Designing a minibinder against a bacterial nucleotidyltransferase domain

The target is a bacterial nucleotidyltransferase domain-containing protein, with this sequence: MSELGTQLEHRLREALVGGPSLRLAILFGSAAAGTLRASSDVDLAIVPVDPDLPLKDELALQARLEQIVGRTVDLVRLDHASTLLRWQVASKGRVLLAEPATERVRFLAQAASDYGDFAPALEQASRRFARRLARPDASSRPKGPGTTP

The starting design was a 93-residue helical minibinder: MKPLFRMFDMVKDWFSKEDAENVEEFLILMDVAIRKLKKGRLTKKQIEQLKEMLYEQLKKIEKRKKKYKDNDNVLFFLDVLEEFIYHMLRKLN

Folding the sequences together gives this model.
């Protein structure tokens, strides 16, 4: 973790303490990957304790986070997110807060399970499509390296 | 939102402290809300809450137009803010 990334995480954790009660807060995107550029947004996913958190409080949290980190924060409600985004956050994100601590493991397990049920169907559809394209003109396949039937 | 913040900065000292704080908070929250709208981050329930915030601010603007009736610069700003809110409401419906 770079010195800049460590300071960013510290500031974010401190800012989250003063806000609404959260079950999860997970840094993701370029900041979590260590590829944050000066113009990049900070991507933060949250799950509030109260799923009916008033919009005013969510907007205020995002504004406060931006003030503290000095750049735009894309605050995402993970409990409103797609299966794909939840898996991306679970697999590549950096957990800043989990209350109770077991929430981290539960989120990862649920996101993997939900994505896994969806992924086999998508993979099957992709294979059927690939077979259809290959069948009439198998000899006309691209000449590029790594092409396989 | 930058033009609204600039206009507010030009007139804010004529507002009472309470009114200035309310207007500034409204502008800050609306700036965030617009960015969330552009990214598709708001649920239908949250869009209804946003409309409620806009209607509440319209009621305060009506009251403030009477309170500050002798200050043309404040009234101009309030007219602009009111038009911004109507624009937002049209987009949300």
């Amino acid at each position: 973790m770079s010195e800049l990334g460590t300071q960013l995480e510290h500031r974010l954790r401190e800012a989250l303490v003063g806000g609404p009660s959260l079950r999860l807060a997970i840094l993701f995107g370029s900041a979590a990957a260590g590829t944050l550029r000066a113009s990049s947004d900070v991507d933060l996913a949250i799950v509030p304790v109260d799923p009916d958190l008033p919009l005013k409080d969510e907007l205020a949290l995002q504004a406060r986070l931006e003030q503290i980190v000095g750049r735009t924060v894309d605050l995402v409600r993970l409990d409103h997110a797609s299966t794909l985004l939840r898996w991306q956050v679970a697999s590549k994100g950096r957990v800043l807060l989990a209350e109770p601590a077991t929430e981290r493991v539960r989120f990862l397990a649920q996101a993997a399970s939900d994505y896994g049920d969806f992924a086999p169907a998508l993979e099957q559809a992709s294979r059927r499509f690939a077979r259809r394209l290959a069948r009439p003109d198998a000899s006309s396949r691209p000449k590029g390296p790594g092409t396989t039937p | 939102m930058k033009p609204l913040f600039r206009m507010f900065d030009m007139v804010k000292d004529w507002f009472s402290k309470e009114d200035a704080e309310n207007v500034e908070e409204f502008l800050i929250l609306m700036d965030v809300a617009i960015r969330k709208l552009k990214k598709g981050r708001l649920t239908k329930k949250q869009i209804e809450q946003l409309k409620e915030m806009l209607y509440e601010q319209l009621k305060k603007i009506e009251k403030r137009k009477k309170k500050y009736k002798d200050n043309d610069n404040v009234l101009f700003f309030l007219d602009v803010l009111e038009e911004f809110i109507y624009h937002m409401l049209r987009k949300l419906n």

The site centred on a target helix presenting hydrophobic L55, L59, A60 and A63 among polar K56, E58, Q62 and E66. Beside it lay a strand carrying D74, L75 and V76, loops bearing D41, D52 and T72, and the helical H80. The binder met this surface with helix 2, helix 3 and the loop between them. Its L29, V32, A33 and M53 gathered around target L59, while its R35, K36, K39, R41 and K45 formed salt bridges with the target's acidic residues.

Every structure and outcome here is a computer prediction, and none was measured. Each round made substitutions in the binder and compared the variant with the running best.

Round 1 made A20->R/Q49->E/E56->A. Binder Q49 had rested against target L55 and hydrogen-bonded to its backbone, while the other two had no lasting contact. The variant was predicted to bind more tightly and became the running best. E49 kept both interactions, and the binder's R20 and A56 stayed clear of the target, so the contacts did not explain the gain.

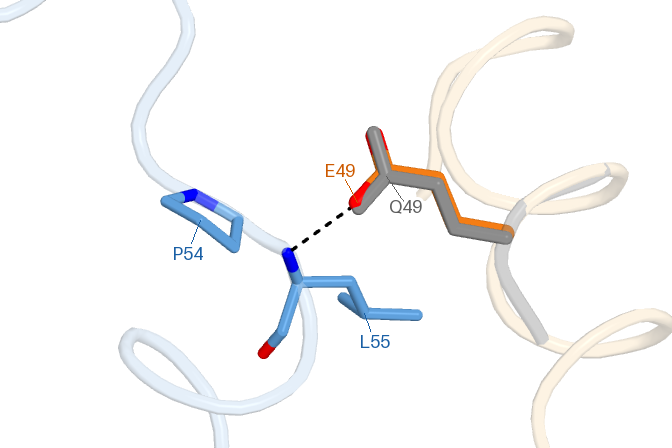
Q49->E beside target P54 and L55, with the old side chain gray, the new one orange and target residues blue. Dashes in these pictures mark polar contacts in a single prediction; some don't hold up in repeat predictions, and the text doesn't count them.

Round 2 tried D31->K/K60->R/K65->E, at positions that had not engaged the target. By the model, this design was more likely to bind, and all three were carried forward. The new side chains made no contacts themselves, but binder R35 now lay against target T72, and binder K36 against target Q62. Helix 2 may have settled a little differently, though no single substitution could be credited.

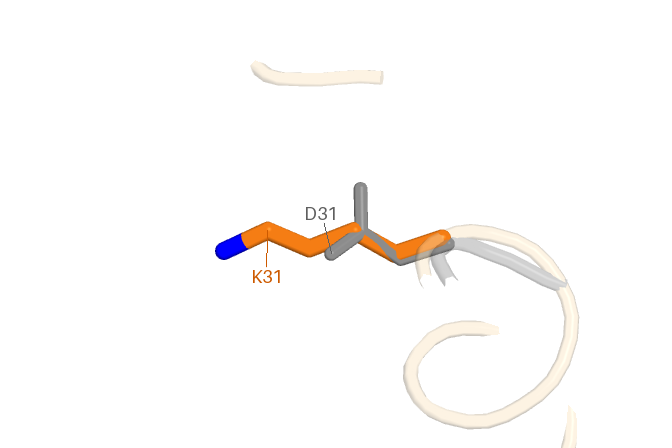
D31->K, with no target residue near enough to draw.

Round 3 brought R6->N/W14->Q to helix 1, where neither original residue had touched the target steadily. It scored above the running best and took its place. N6 and Q14 also stood apart from the target, so any benefit was presumably indirect.

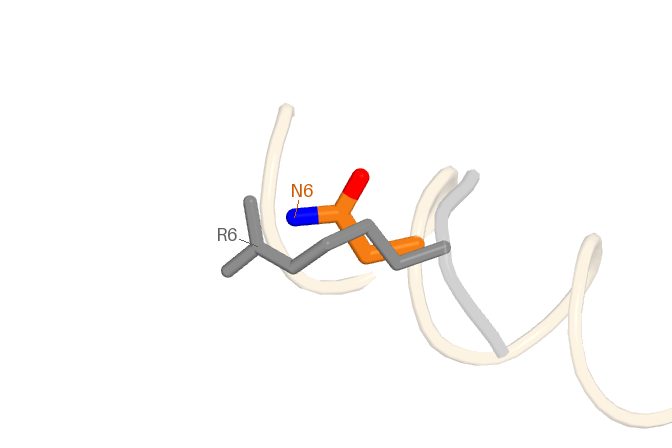
R6->N, with no target residue in range.

Round 4 tested R35->H/K45->S. Binder R35 had formed a salt bridge with target E66 and leaned on T72, and binder K45 had paired with target D52. Predicted binding was much weaker, and the pair was dropped. H35 still met target T72 and hydrogen-bonded to Q62, but S45 reached nothing. Binder K39 also lost its bridge to target D74, and binder L50 its contact with target L55. Shorter, largely uncharged side chains probably could not replace long cations at the acidic edges of the site.

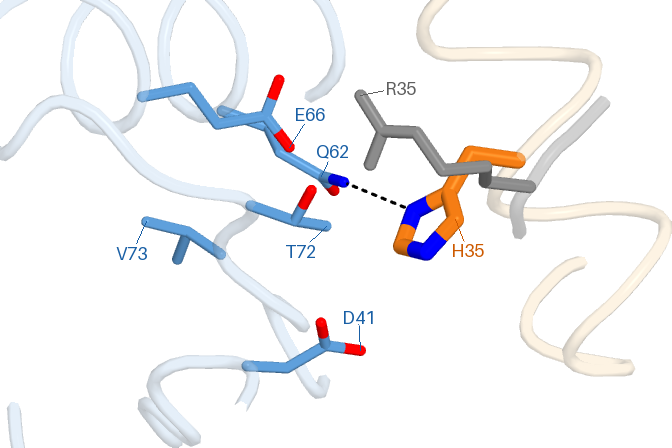
R35->H among target D41, Q62, E66, T72 and V73.

Round 5 combined E25->W/R41->G/Q46->V. Binder E25 had bridged to target K56, and binder R41 had bridged to target D74 while lying against V76. Binder Q46 had touched target L55 and hydrogen-bonded to E58. The variant scored far below the running best and was discarded. The model could not place it reliably, so its contacts could not be read. Removing charged and hydrogen-bonding groups across the interface was a plausible cause.

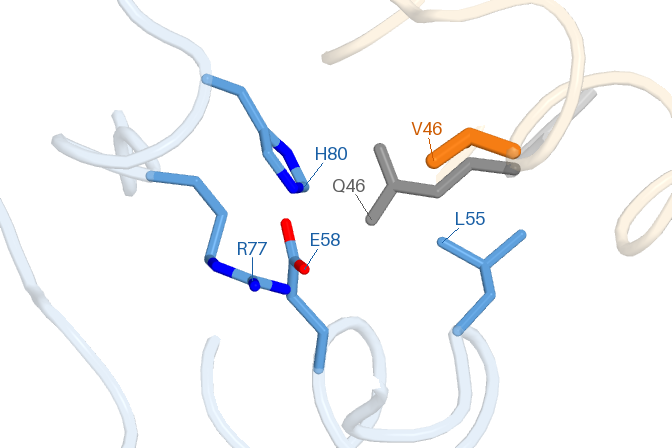
Q46->V, overlaid on the earlier design's pose, with target L55, E58, R77 and H80.

Round 6 made K2->E/L75->Q, in binder helices 1 and 4, both at positions without target contacts. The prediction hardly moved, and the running best stayed. Neither replacement reached the target, which likely explained the indifference.

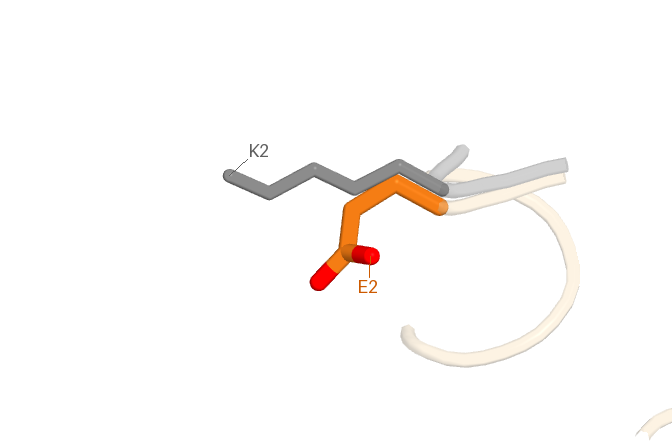
K2->E, with no target residue close enough to show.

In round 7, E24->R/Q57->M/M88->Q replaced residues that had taken no part in the interface. The design scored about level with the running best and was not kept. The new residues were equally uninvolved. Even next door to binder E25, a charge reversal seemed tolerable.

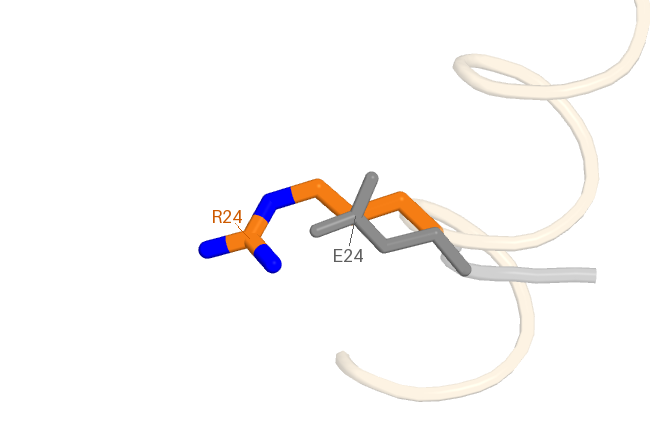
E24->R, with no target residue nearby to draw.

Round 8 tried K2->E/K59->E, on binder lysines that had no target partner. By the model, binding was about as likely as before, and neither was adopted. The glutamates found no partners either, suggesting that charge mattered less away from the site.

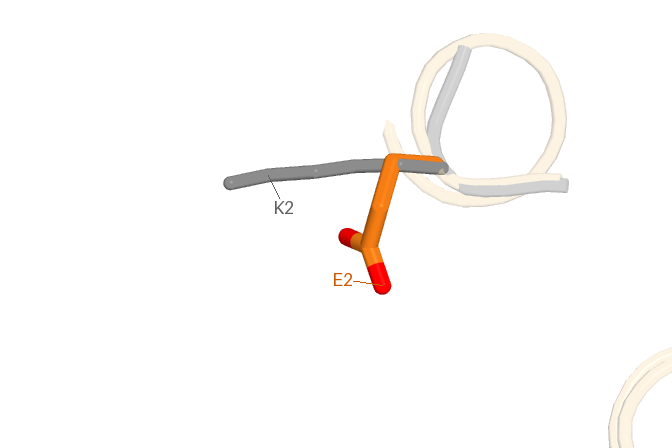
K2->E, shown with no target residue in range.

Round 9 introduced P3->M/K17->E/Y86->E, where the old residues had all been off the interface. Predicted binding was essentially unchanged, so the running best stood. No new contacts formed. Binder L50 slipped off target L55, a contact that was apparently dispensable here.

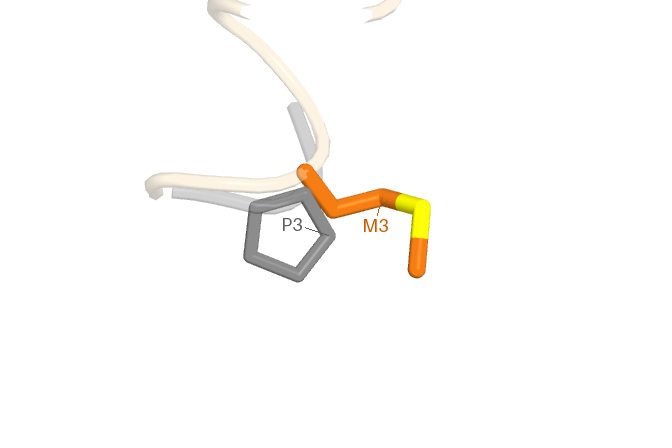
P3->M, with no target residue near enough to appear.

Round 10 made E25->G/K45->Y/Q46->E. Binder E25 and K45 had paired with target K56 and D52, respectively, and binder Q46 had met target L55 and E58. This variant was predicted to bind far more weakly and was set aside. G25 and Y45 made no steady contact. E46 still touched target L55 but put a negative charge beside target E58. Binder K36 and L50 also stopped pressing against target Q62 and L55, respectively. Lost salt bridges and a likely repulsion could each have contributed.

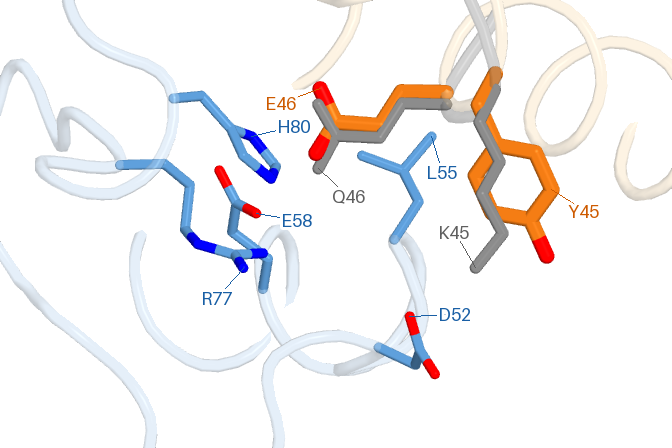
Q46->E and K45->Y near target D52, L55, E58, R77 and H80.

Round 11 tested E25->D/R41->I/K45->S, whose original residues had bridged to target K56, D74 and D52, in that order. The model judged it much less likely to bind, and it went no further. D25 and S45 held no contact, and I41 only grazed target L75 and V76. Binder K39 lost its bridge to target D41, while binder R35 and K36 eased away from target T72 and Q62. Aspartate kept glutamate's charge but not its salt bridge, probably because it is one carbon shorter.

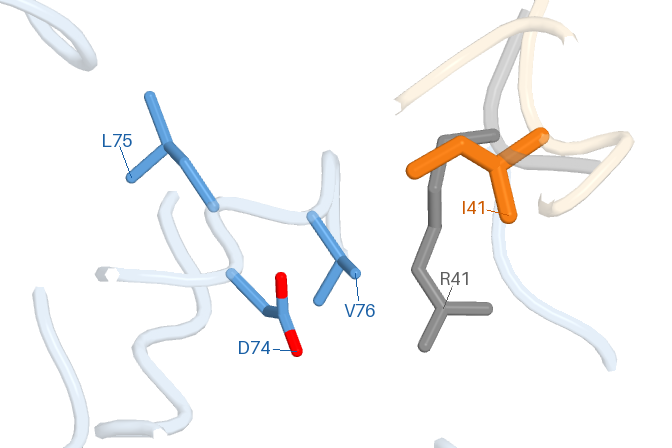
R41->I beside target D74, L75 and V76.

Round 12 combined L29->V/K45->Y/L50->A. Binder L29 had nestled against target K56, L59 and A60, binder K45 had paired with target D52, and binder L50 had touched target L55. The result fell far below the running best and was not retained. V29 kept target L59 and A60 but missed K56, which binder E25 now leaned against. A50 merely brushed target L55, and Y45 had no partner. Smaller side chains probably thinned the hydrophobic contact, although the lost salt bridge may have mattered as much.

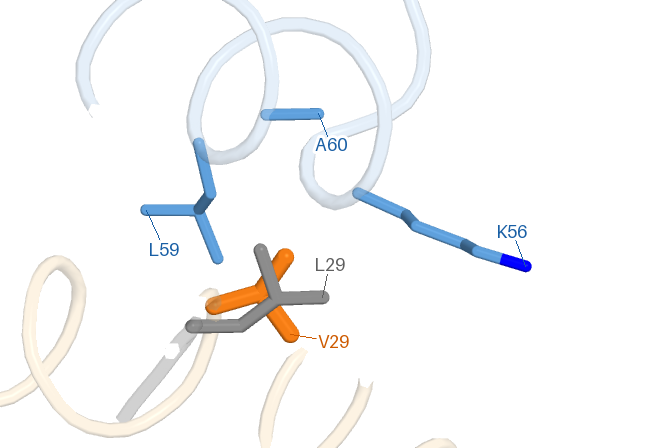
L29->V facing target K56, L59 and A60.

Round 13 tried L29->Q/R35->L/R41->I. Binder L29 had covered target K56, L59 and A60, binder R35 had engaged target E66 and T72, and binder R41 had engaged target D74 and V76. Far weaker binding was predicted, and the running best remained. No trustworthy arrangement of the complex emerged. The substitutions likely mismatched the surface, putting a polar group at the hydrophobic patch and hydrophobic groups opposite acids.

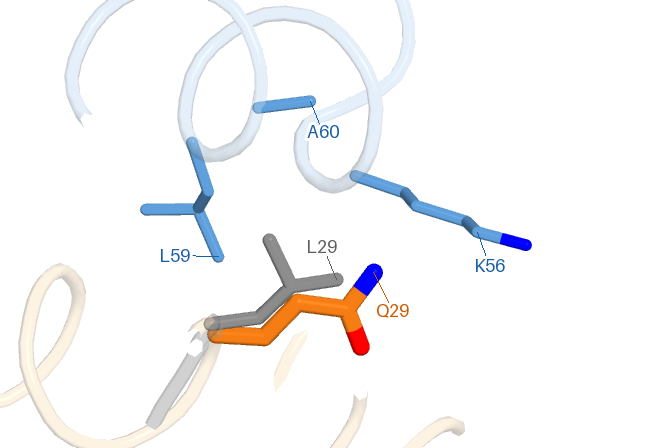
L29->Q, overlaid on the earlier design's pose, with target K56, L59 and A60.

Round 14 made A56->S/E65->D/N73->D, at binder positions with no steady hold on the target. It scored much the same as the running best and was not carried forward. The replacements stayed out of the interface, and binder L50 again left target L55 without evident cost.

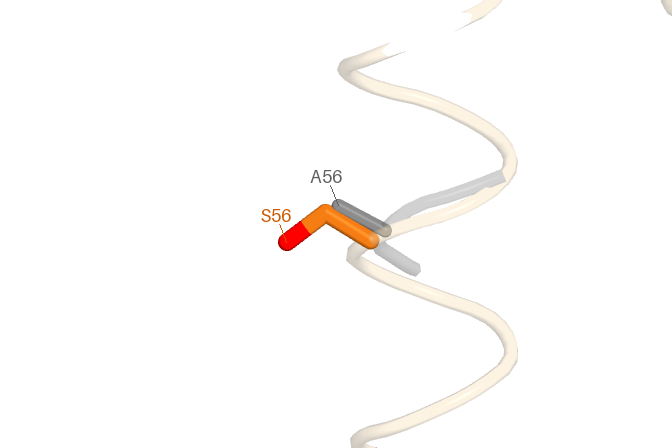
A56->S, with no target residue close enough to draw.

Round 15 tested K17->E/H87->Y, replacing residues that had not contacted the target. The design was predicted to bind about equally well, leaving the running best in place. E17 and Y87 were presumably too far from the site to matter.

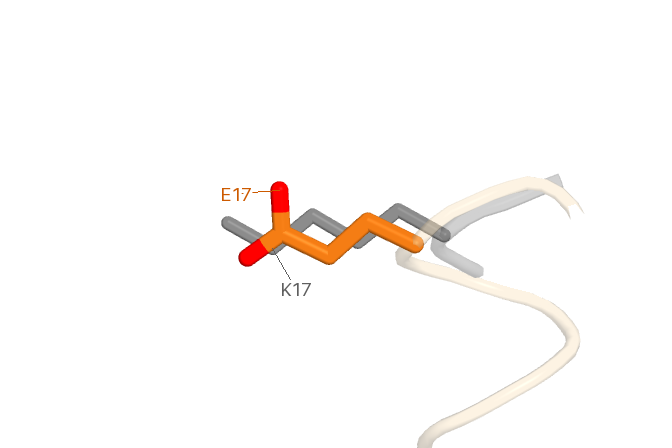
K17->E, with no target residue in range.

Round 16 brought E25->P/L29->E/V32->G to helix 2. Binder E25 had bridged to target K56, binder L29 had lain on target K56, L59 and A60, and binder V32 on target L59, Q62 and A63. By the model, the variant was far less likely to bind, and it was rejected. P25 made no contact, and G32 scarcely reached target L59 and Q62. E29 took over the bridge to target K56 while still touching L59 and A60. Binder R35 gained bonds to target D74 and the V73 backbone, but binder R41 lost its bridge to D74 and binder K36 lost target Q62. The new pairings probably could not offset poorer hydrophobic cover, and proline and glycine both tend to destabilize helices.

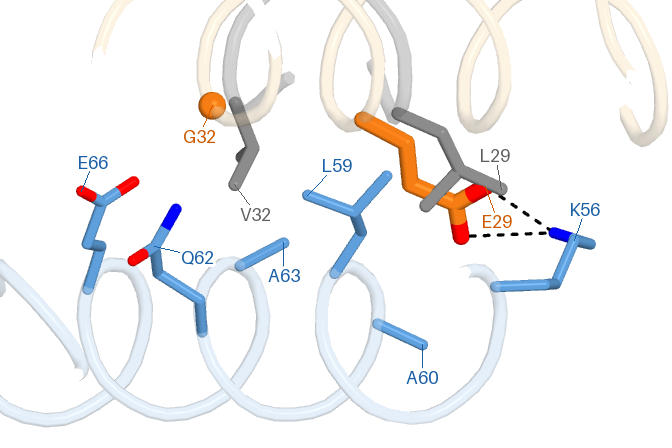
L29->E and V32->G against target K56, L59, A60, Q62, A63 and E66.

The overall best was the round 3 design, carrying R6->N/W14->Q/A20->R/D31->K/Q49->E/E56->A/K60->R/K65->E. It scored far above the starting design, and its interface was predicted with confidence. Its sequence was: MKPLFNMFDMVKDQFSKEDRENVEEFLILMKVAIRKLKKGRLTKKQIEELKEMLYAQLKRIEKREKKYKDNDNVLFFLDVLEEFIYHMLRKLN

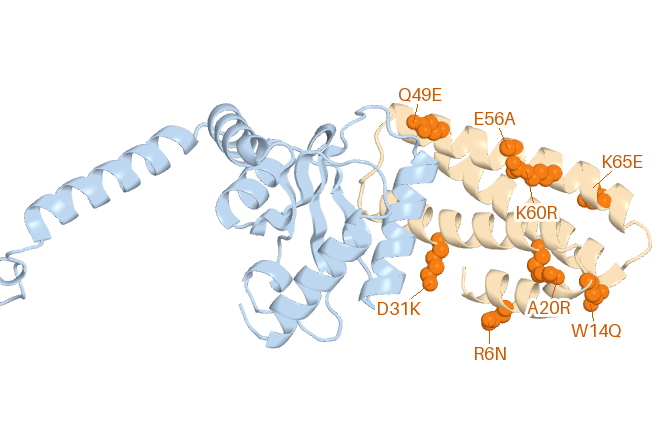
The final complex, with the target pale blue, the binder pale orange and side chains that differ from the start as orange spheres.

The predictions favored a hydrophobic centre ringed by matched charges. At the centre, binder L29, V32, A33 and M53 covered target L59 and its neighbours. Around them, long basic side chains met the target's acids: binder R35 with E66, K36 with E58, K39 with D41 and D74, R41 with D74, and K45 with D52. Binder E25 supplied an acid long enough to reach target K56. Near target L55, the favored arrangement had a neutral hydrogen-bonding Q46 facing target E58, and E49 contacting the L55 backbone.

The model disfavored variants that shortened or neutralized the salt-bridging residues, put smaller or polar residues at binder positions 29 and 32, placed an acid beside target E58, or introduced proline or glycine into helix 2. These substitutions always came in groups, so their individual costs remain uncertain. The predicted gains came mostly from substitutions outside the interface, for reasons the contacts left unclear. What the predictions favored most consistently was keeping the hydrophobic centre and its ring of salt bridges intact.